# Mutating a minibinder against a DinB family protein

The target was a DinB family protein from Bacteroidota. Its binding site combined a largely hydrophobic helical surface with neighboring loops rich in lysine, and the binder was a 66-residue, three-helix miniprotein. All structures and effects on binding were computed, not measured, and may be mistaken.

Target sequence: MKDPVFIQQMIQYGREAGEKVKQEFSTITPQQLNWKPGEDNWSIGQCLDHLILSDCAYFPTFKKIAEGEFKESFWENWSPFGGFFGRMMVFLLQEKVKKKMNAPKKLLPSESKIEPEILERFQKHLDSFIEYINDCRMVDIDKTHITSPVSGFVTYSLRNTIKFLVQHEHRHINQAIKIKNNKNFPV

Starting binder sequence: SQAARDVASLRQFIDVFADFAEEGDREAANLLRGSRAMLAHVERFPESRRSKQDLAGIRLVASYVS

Computed backbone of the complex, before any changes:
């Protein structure tokens, strides 16, 4: 079904992510941006860069949806179990669930130092992401299924995709805030 | 191996779903049932196409929730 209430909720939650970044990181120095709690940990900059890269992988699909040109493959239309992995992501990305999980398995961060412009890039990125979410008000988000840009076999509903991507924003922004609040964070 | 790491992730998710299902969360109970069935199939038929696809999905989920 079309669900404009859900779309507005996701837009609001996405905007809250952006406001959190402005409030927490507007005055950090390049040293602070790239500081890591340990060798295998992420910096604040790497958290934001990861979010941009992760979301951008979906933008070609969102663009097709916005243009009315998206066509589901046979596999996306066939699966009666479509959305299982999307439902897993939505459930596991809840903050109260994160508190019960063991120390996270680490994605390797980018190896490059992150330029201070990442903060402005993230805000512009988030504006684009929110526009794509808004464009999804035009389609049935429960009947529209997309394929993961990383795995050709994993599909999820557009509803669950929007949900877990916005949850994912908050997951790594909260991670970045914890880095800023670390005892050893340079002041 | 990668498959062993993916199975470990699936087991961790099952433990989380079980905790929330015990507290009455209906979605957790549904995810628990599906995840347990997936684990059973993967352990019985580790080389099947279905098992490899399921573990690739688990790997993707783990990359987002970690």
């Amino acid at each position: 079904m079309k669900d404009p209430v859900f779309i507005q909720q996701m837009i609001q939650y996405g905007r809250e992510a952006g406001e959190k970044v402005k409030q927490e990181f507007s005055t950090i120095t390049p040293q602070q941006l790239n500081w890591k709690p340990g060798e295998d940990n992420w910096s604040i900059g790497q958290c934001l860069d990861h979010l941009i890269l992760s979301d951008c992988a979906y933008f070609p699909t969102f663009k097709k949806i916005a243009e009315g040109e998206f066509k589901e493959s046979f596999w996306e239309n066939w699966s009666p179990f479509g959305g299982f992995f999307g439902r897993m992501m939505v459930f596991l990305l809840q903050e109260k669930v994160k508190k019960k999980m063991n120390a996270p398995k680490k994605l390797l961060p980018s190896e490059s130092k992150i330029e201070p412009e990442i903060l402005e890039r993230f805000q512009k990125h988030l504006d684009s992401f929110i526009e794509y979410i808004n464009d999804c008000r035009m389609v049935d988000i429960d009947k529209t299924h997309i394929t993961s840009p990383v795995s050709g076999f994993v599909t999820y509903s557009l509803r669950n995709t929007i949900k877990f991507l916005v949850q994912h924003e908050h997951r790594h922004i909260n991670q970045a805030i914890k880095i800023k609040n670390n005892k050893n964070f340079p002041v | 191996s990668q498959a062993a790491r993916d199975v470990a992730s699936l087991r961790q998710f099952i433990d989380v779903f079980a905790d929330f299902a015990e507290e009455g969360d209906r979605e957790a109970a549904n995810l628990l049932r599906g995840s347990r069935a997936m684990l059973a199939h993967v352990e019985r038929f580790p080389e099947s196409r279905r098992s490899k696809q399921d573990l690739a999905g688990i790997r993707l989920v783990a990359s987002y929730v970690s």

Each mutant was built on, and compared with, the best design so far. Mutations are always in the binder.

## G57→L

G57, in helix 3, grazed target F85 and V154. Its mutation to leucine was predicted to be strongly destabilizing for binding. No reliable pose emerged, possibly because there was no room for a bulky side chain, and the mutation was dropped.

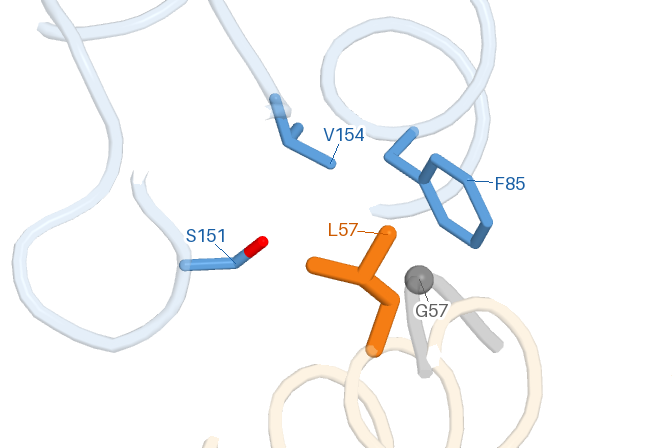
G57→L near target F85, S151 and V154, with the old side chain in gray, the new one in orange and target residues in blue. Here and below, any dashes link polar atoms that lie close in one sampled model; only those that persist from model to model count as bonds in the text.

## D25→M

D25, in the loop after helix 1, lay against target F91. Methionine rendered the binder less potent in the prediction and was not kept. It touched both F91 and K96 of the target, so the contacts did not explain the decline.

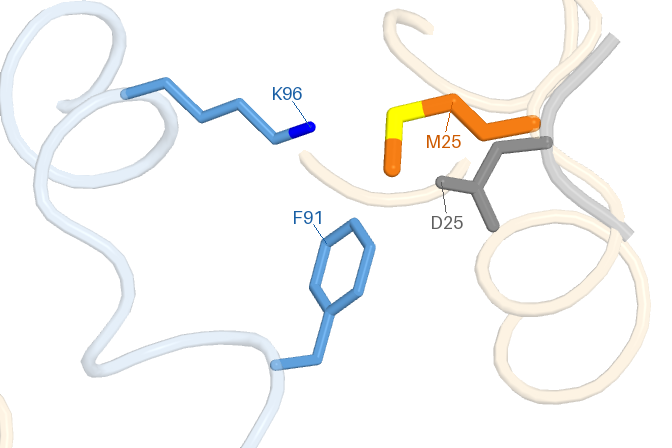
D25→M with target F91 and K96.

## G57→F and Y64→T

G57 lay close to target F85 and V154, while Y64, also in helix 3, hydrogen-bonded to target Y58 and contacted M89, F164 and H168. Of the starting design and this double mutant, the former was by far the better predicted binder. The mutant had no dependable pose. Crowding at 57, loss of the ring at 64, or both could have been responsible.

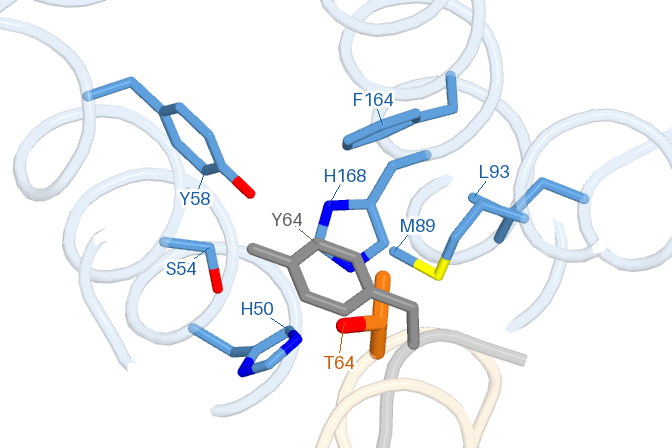
Y64→T with target residues including Y58, M89, F164 and H168.

## F13→I and V16→I

In helix 1, F13 rested on target M88, L92 and M101, and V16 brushed F91, L92, V97 and M101. The pair of isoleucines was predicted to stabilize binding, and this mutant became the best design so far.

I13 retained the partners of F13, and I16 packed against target L92 and K99. Binder V65 gained target M101, while F20 lost target K100 and V61 lost target M88. The branched side chains may have fitted this hydrophobic surface better, but neither mutation was tested alone.

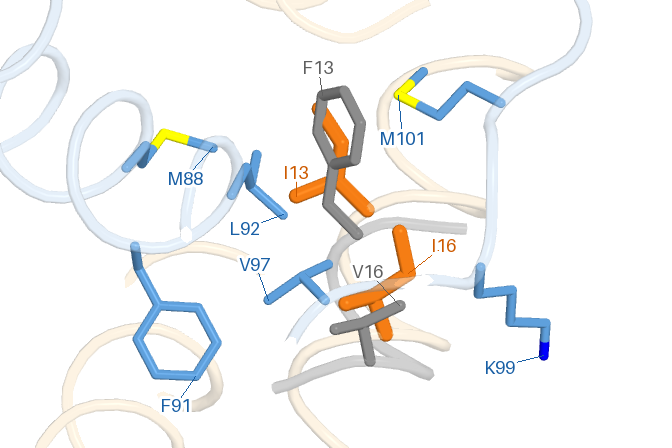
F13→I and V16→I with target residues including M88, L92, K99 and M101.

## A62→S

A62, in helix 3, made marginal contact with target M101. Serine rendered the binder less potent in the model and was discarded. It had no consistent partner, and although binder F20 regained target K100, Q12 lost a hydrogen bond to the backbone of target N102. A hydroxyl may have been a poor neighbor for the nonpolar methionine.

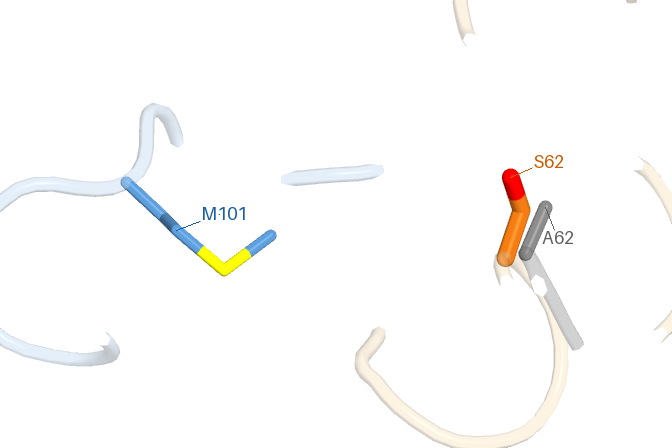
A62→S with target M101.

## D25→T

In the best design so far, D25 contacted target F91 and also formed a salt bridge with K96. Between that design and the threonine mutant, neither was clearly the better predicted binder, so aspartate stayed. T25 had no salt bridge and only skimmed F91, suggesting that the charge pair was dispensable.

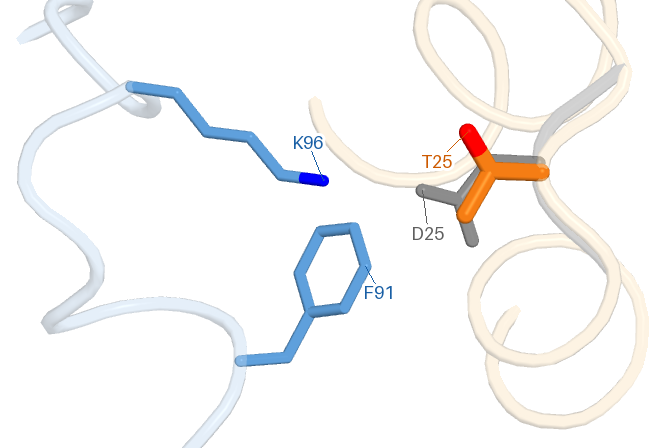
D25→T with target F91 and K96.

## D25→L

Leucine next replaced the same aspartate, the partner of target F91 and K96. The mutation was predicted to be roughly neutral for binding and was not adopted. L25 touched both residues only lightly, and binder Q12 gained contact with target N102. A hydrophobic side chain apparently offered no advantage here.

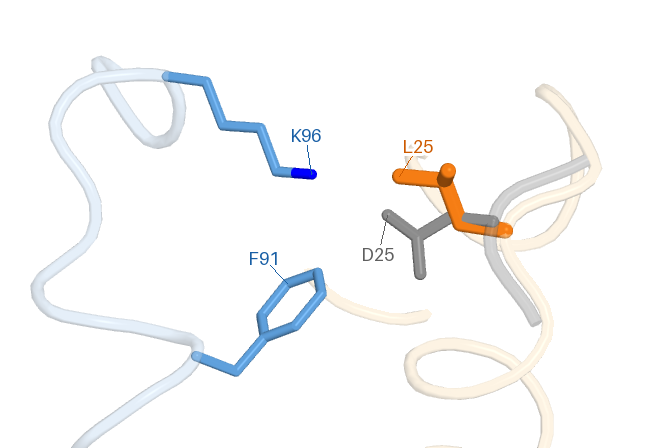
D25→L with target F91 and K96.

## D25→N

Asparagine preserved the shape of D25, beside target F91, but removed the charge that paired with K96. It lowered the binder's predicted potency and was rejected. N25 still lay against F91 without the salt bridge. Threonine and leucine had lost that bridge at no evident cost, so the contacts left this result unexplained.

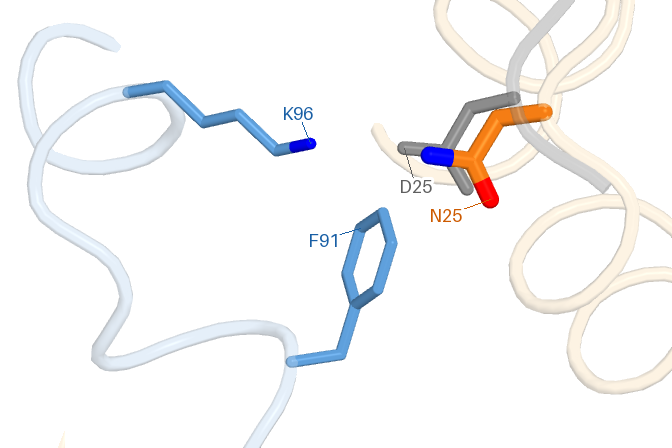
D25→N with target F91 and K96.

## A28→E and Y64→P

A28, in helix 2, sat against target F91, and Y64 engaged target Y58, M89, F164 and H168. The best design so far was a much better predicted binder than this double mutant, which could not be placed reliably on the target. Glutamate put a charge at a hydrophobic contact, and proline removed the ring and tends to break helices. Their effects could not be separated.

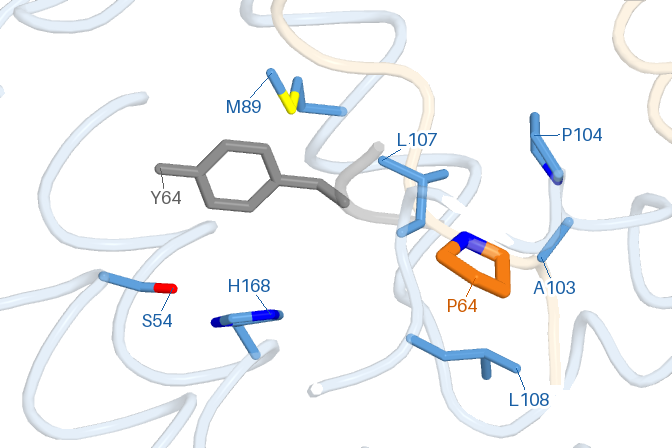
Y64→P, overlaid on the earlier design's pose, with target residues including M89, A103, P104 and H168.

## L60→V

L60, in helix 3, contacted target M89, V150 and V154. Valine was predicted to be stabilizing for binding and was carried forward with I13 and I16. V60 kept V150 and V154 but gave up M89, while binder V61 regained target M88 and S63 reached target K106. The shorter side chain may have let helix 3 settle more closely.

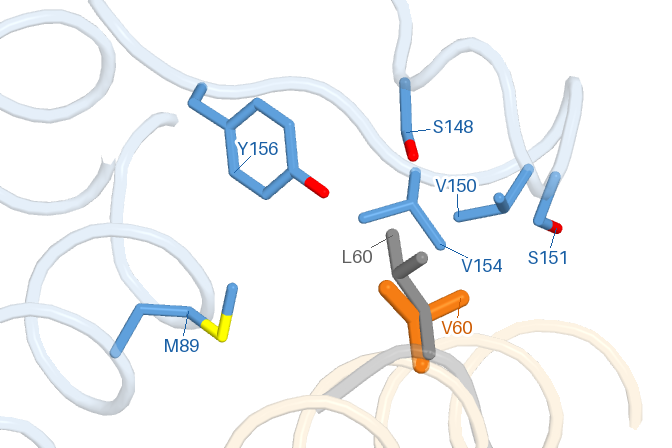
L60→V with target residues including M89, V150, V154 and Y156.

## Y64→G

Y64 now hydrogen-bonded to target Y58 and packed against M89 and H168. Glycine rendered the binder far less potent in the prediction, so tyrosine stayed. G64 held no stable contact and the pose shifted, with binder I58, S63 and V65 losing target F85, K106 and M101, respectively. This single mutation suggested that the tyrosine anchored helix 3, although glycine may also have loosened the helix.

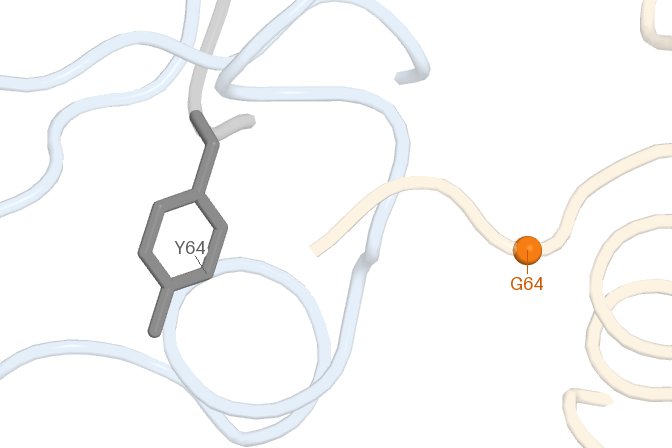
Y64→G, with the old binder overlaid on the new pose and no target residue near enough to draw.

## F17→R

F17, in helix 1, nestled against target M88, F91 and L92. Of the best design so far and the arginine mutant, the former was predicted to bind much better. R17 retained M88 and F91 but not L92, and binder D25 and L31 lost target F91 and M88, respectively. A charged group was probably costly within this hydrophobic cluster.

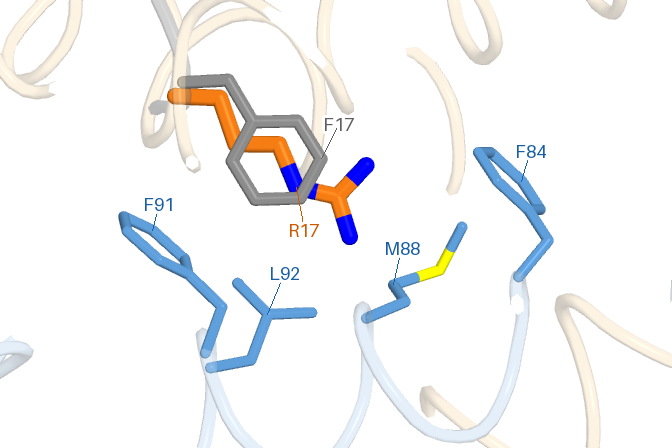
F17→R with target F84, M88, F91 and L92.

## Y64→D

Aspartate replaced Y64, the partner of target Y58, M89 and H168. The mutation was predicted to destabilize binding severely and was set aside. D64 reached only M89, while binder V61 lost target M88 and S63 lost target K106. Like glycine, aspartate was presumably too small to supply the ring's packing and the hydroxyl's reach.

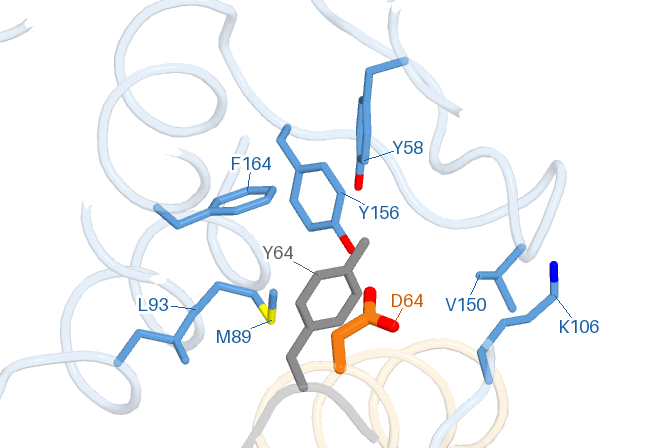
Y64→D with target residues including Y58, M89, L93 and F164.

## Q12→N and A62→E

Q12, in helix 1, contacted target M101 and hydrogen-bonded to the N102 backbone, while A62 lightly touched target M101 and A103. Together, the mutations reduced predicted potency, and neither was kept. N12 merely grazed target K99, E62 lay against M101, and binder S63 lost target K106. Asparagine may have been too short for the hydrogen bond, or glutamate too polar beside M101.

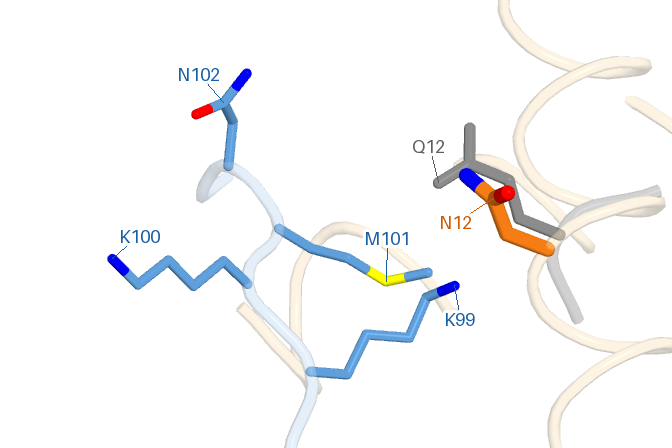
Q12→N with target K99, K100, M101 and N102.

## V65→A

V65, at the end of helix 3, contacted target L92, L93 and M101, and its backbone hydrogen-bonded to R171. The alanine mutant was the better predicted binder of the two and became the best design so far.

A65 gave up L93, kept the other interactions and added a backbone-to-backbone hydrogen bond with target M101. Binder S63 also gained a hydrogen bond to the target K106 backbone. The smaller side chain probably let the helix end approach this target loop.

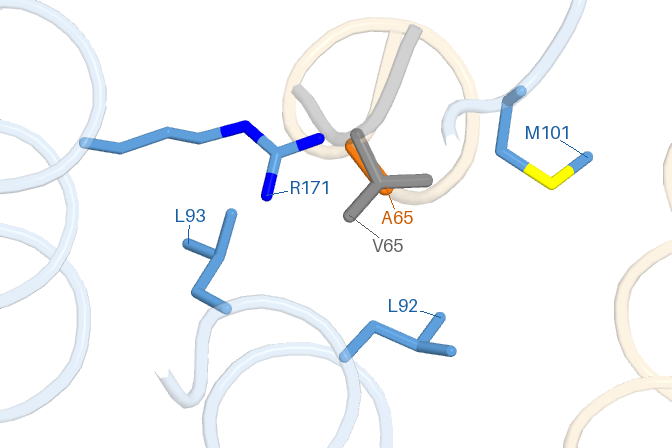
V65→A with target L92, L93, M101 and R171.

## F17→Y

Tyrosine added a hydroxyl to F17, which lay against target M88, F91 and L92. The predicted effect on binding was about neutral, and phenylalanine was retained. Y17 kept those contacts and hydrogen-bonded to the M88 backbone. The new bond may only have offset the cost of removing the hydroxyl from water.

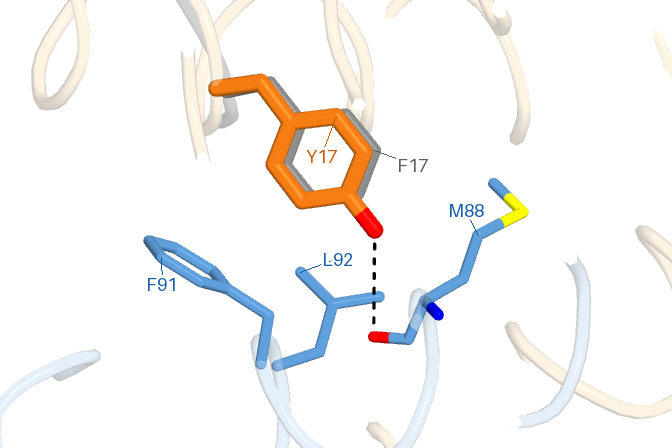
F17→Y with target M88, F91 and L92.

## The final design and what the target favored

The best design overall carried F13→I, V16→I, L60→V and V65→A. It was predicted to bind far better than the starting design, with a confidently modelled interface.

Final binder sequence: SQAARDVASLRQIIDIFADFAEEGDREAANLLRGSRAMLAHVERFPESRRSKQDLAGIRVVASYAS

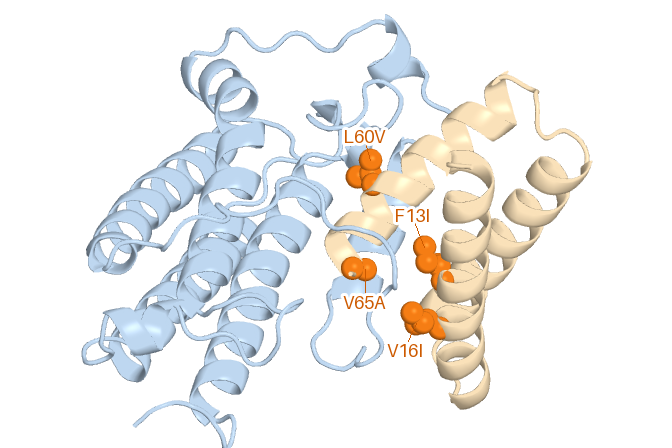
The final complex, with the target in pale blue, the binder in pale orange and side chains that differ from the start as orange spheres.

The predictions favored hydrophobic coverage of target F84, F85, M88, M89, F91 and L92. Binder I13 and I16, tested only together, and an uncharged aromatic residue at 17 supplied part of it. F20, A28, L31, M38, I58 and V61 also contributed contacts, although none was mutated alone. Tyrosine at 64 appeared to be an anchor, joining ring packing to a hydrogen bond with target Y58.

Elsewhere in helix 3, the predictions favored small side chains: glycine at 57, valine at 60, and alanine at 62 and 65. Hydrogen bonds from binder Q12, S63 and A65 to the backbone of the target's M101–K106 loop bordered this core. At position 25, nothing tested improved on aspartate. The mutations to avoid, on these predictions, were bulk at 57, arginine at 17, serine at 62, methionine or asparagine at 25, and loss of the tyrosine at 64.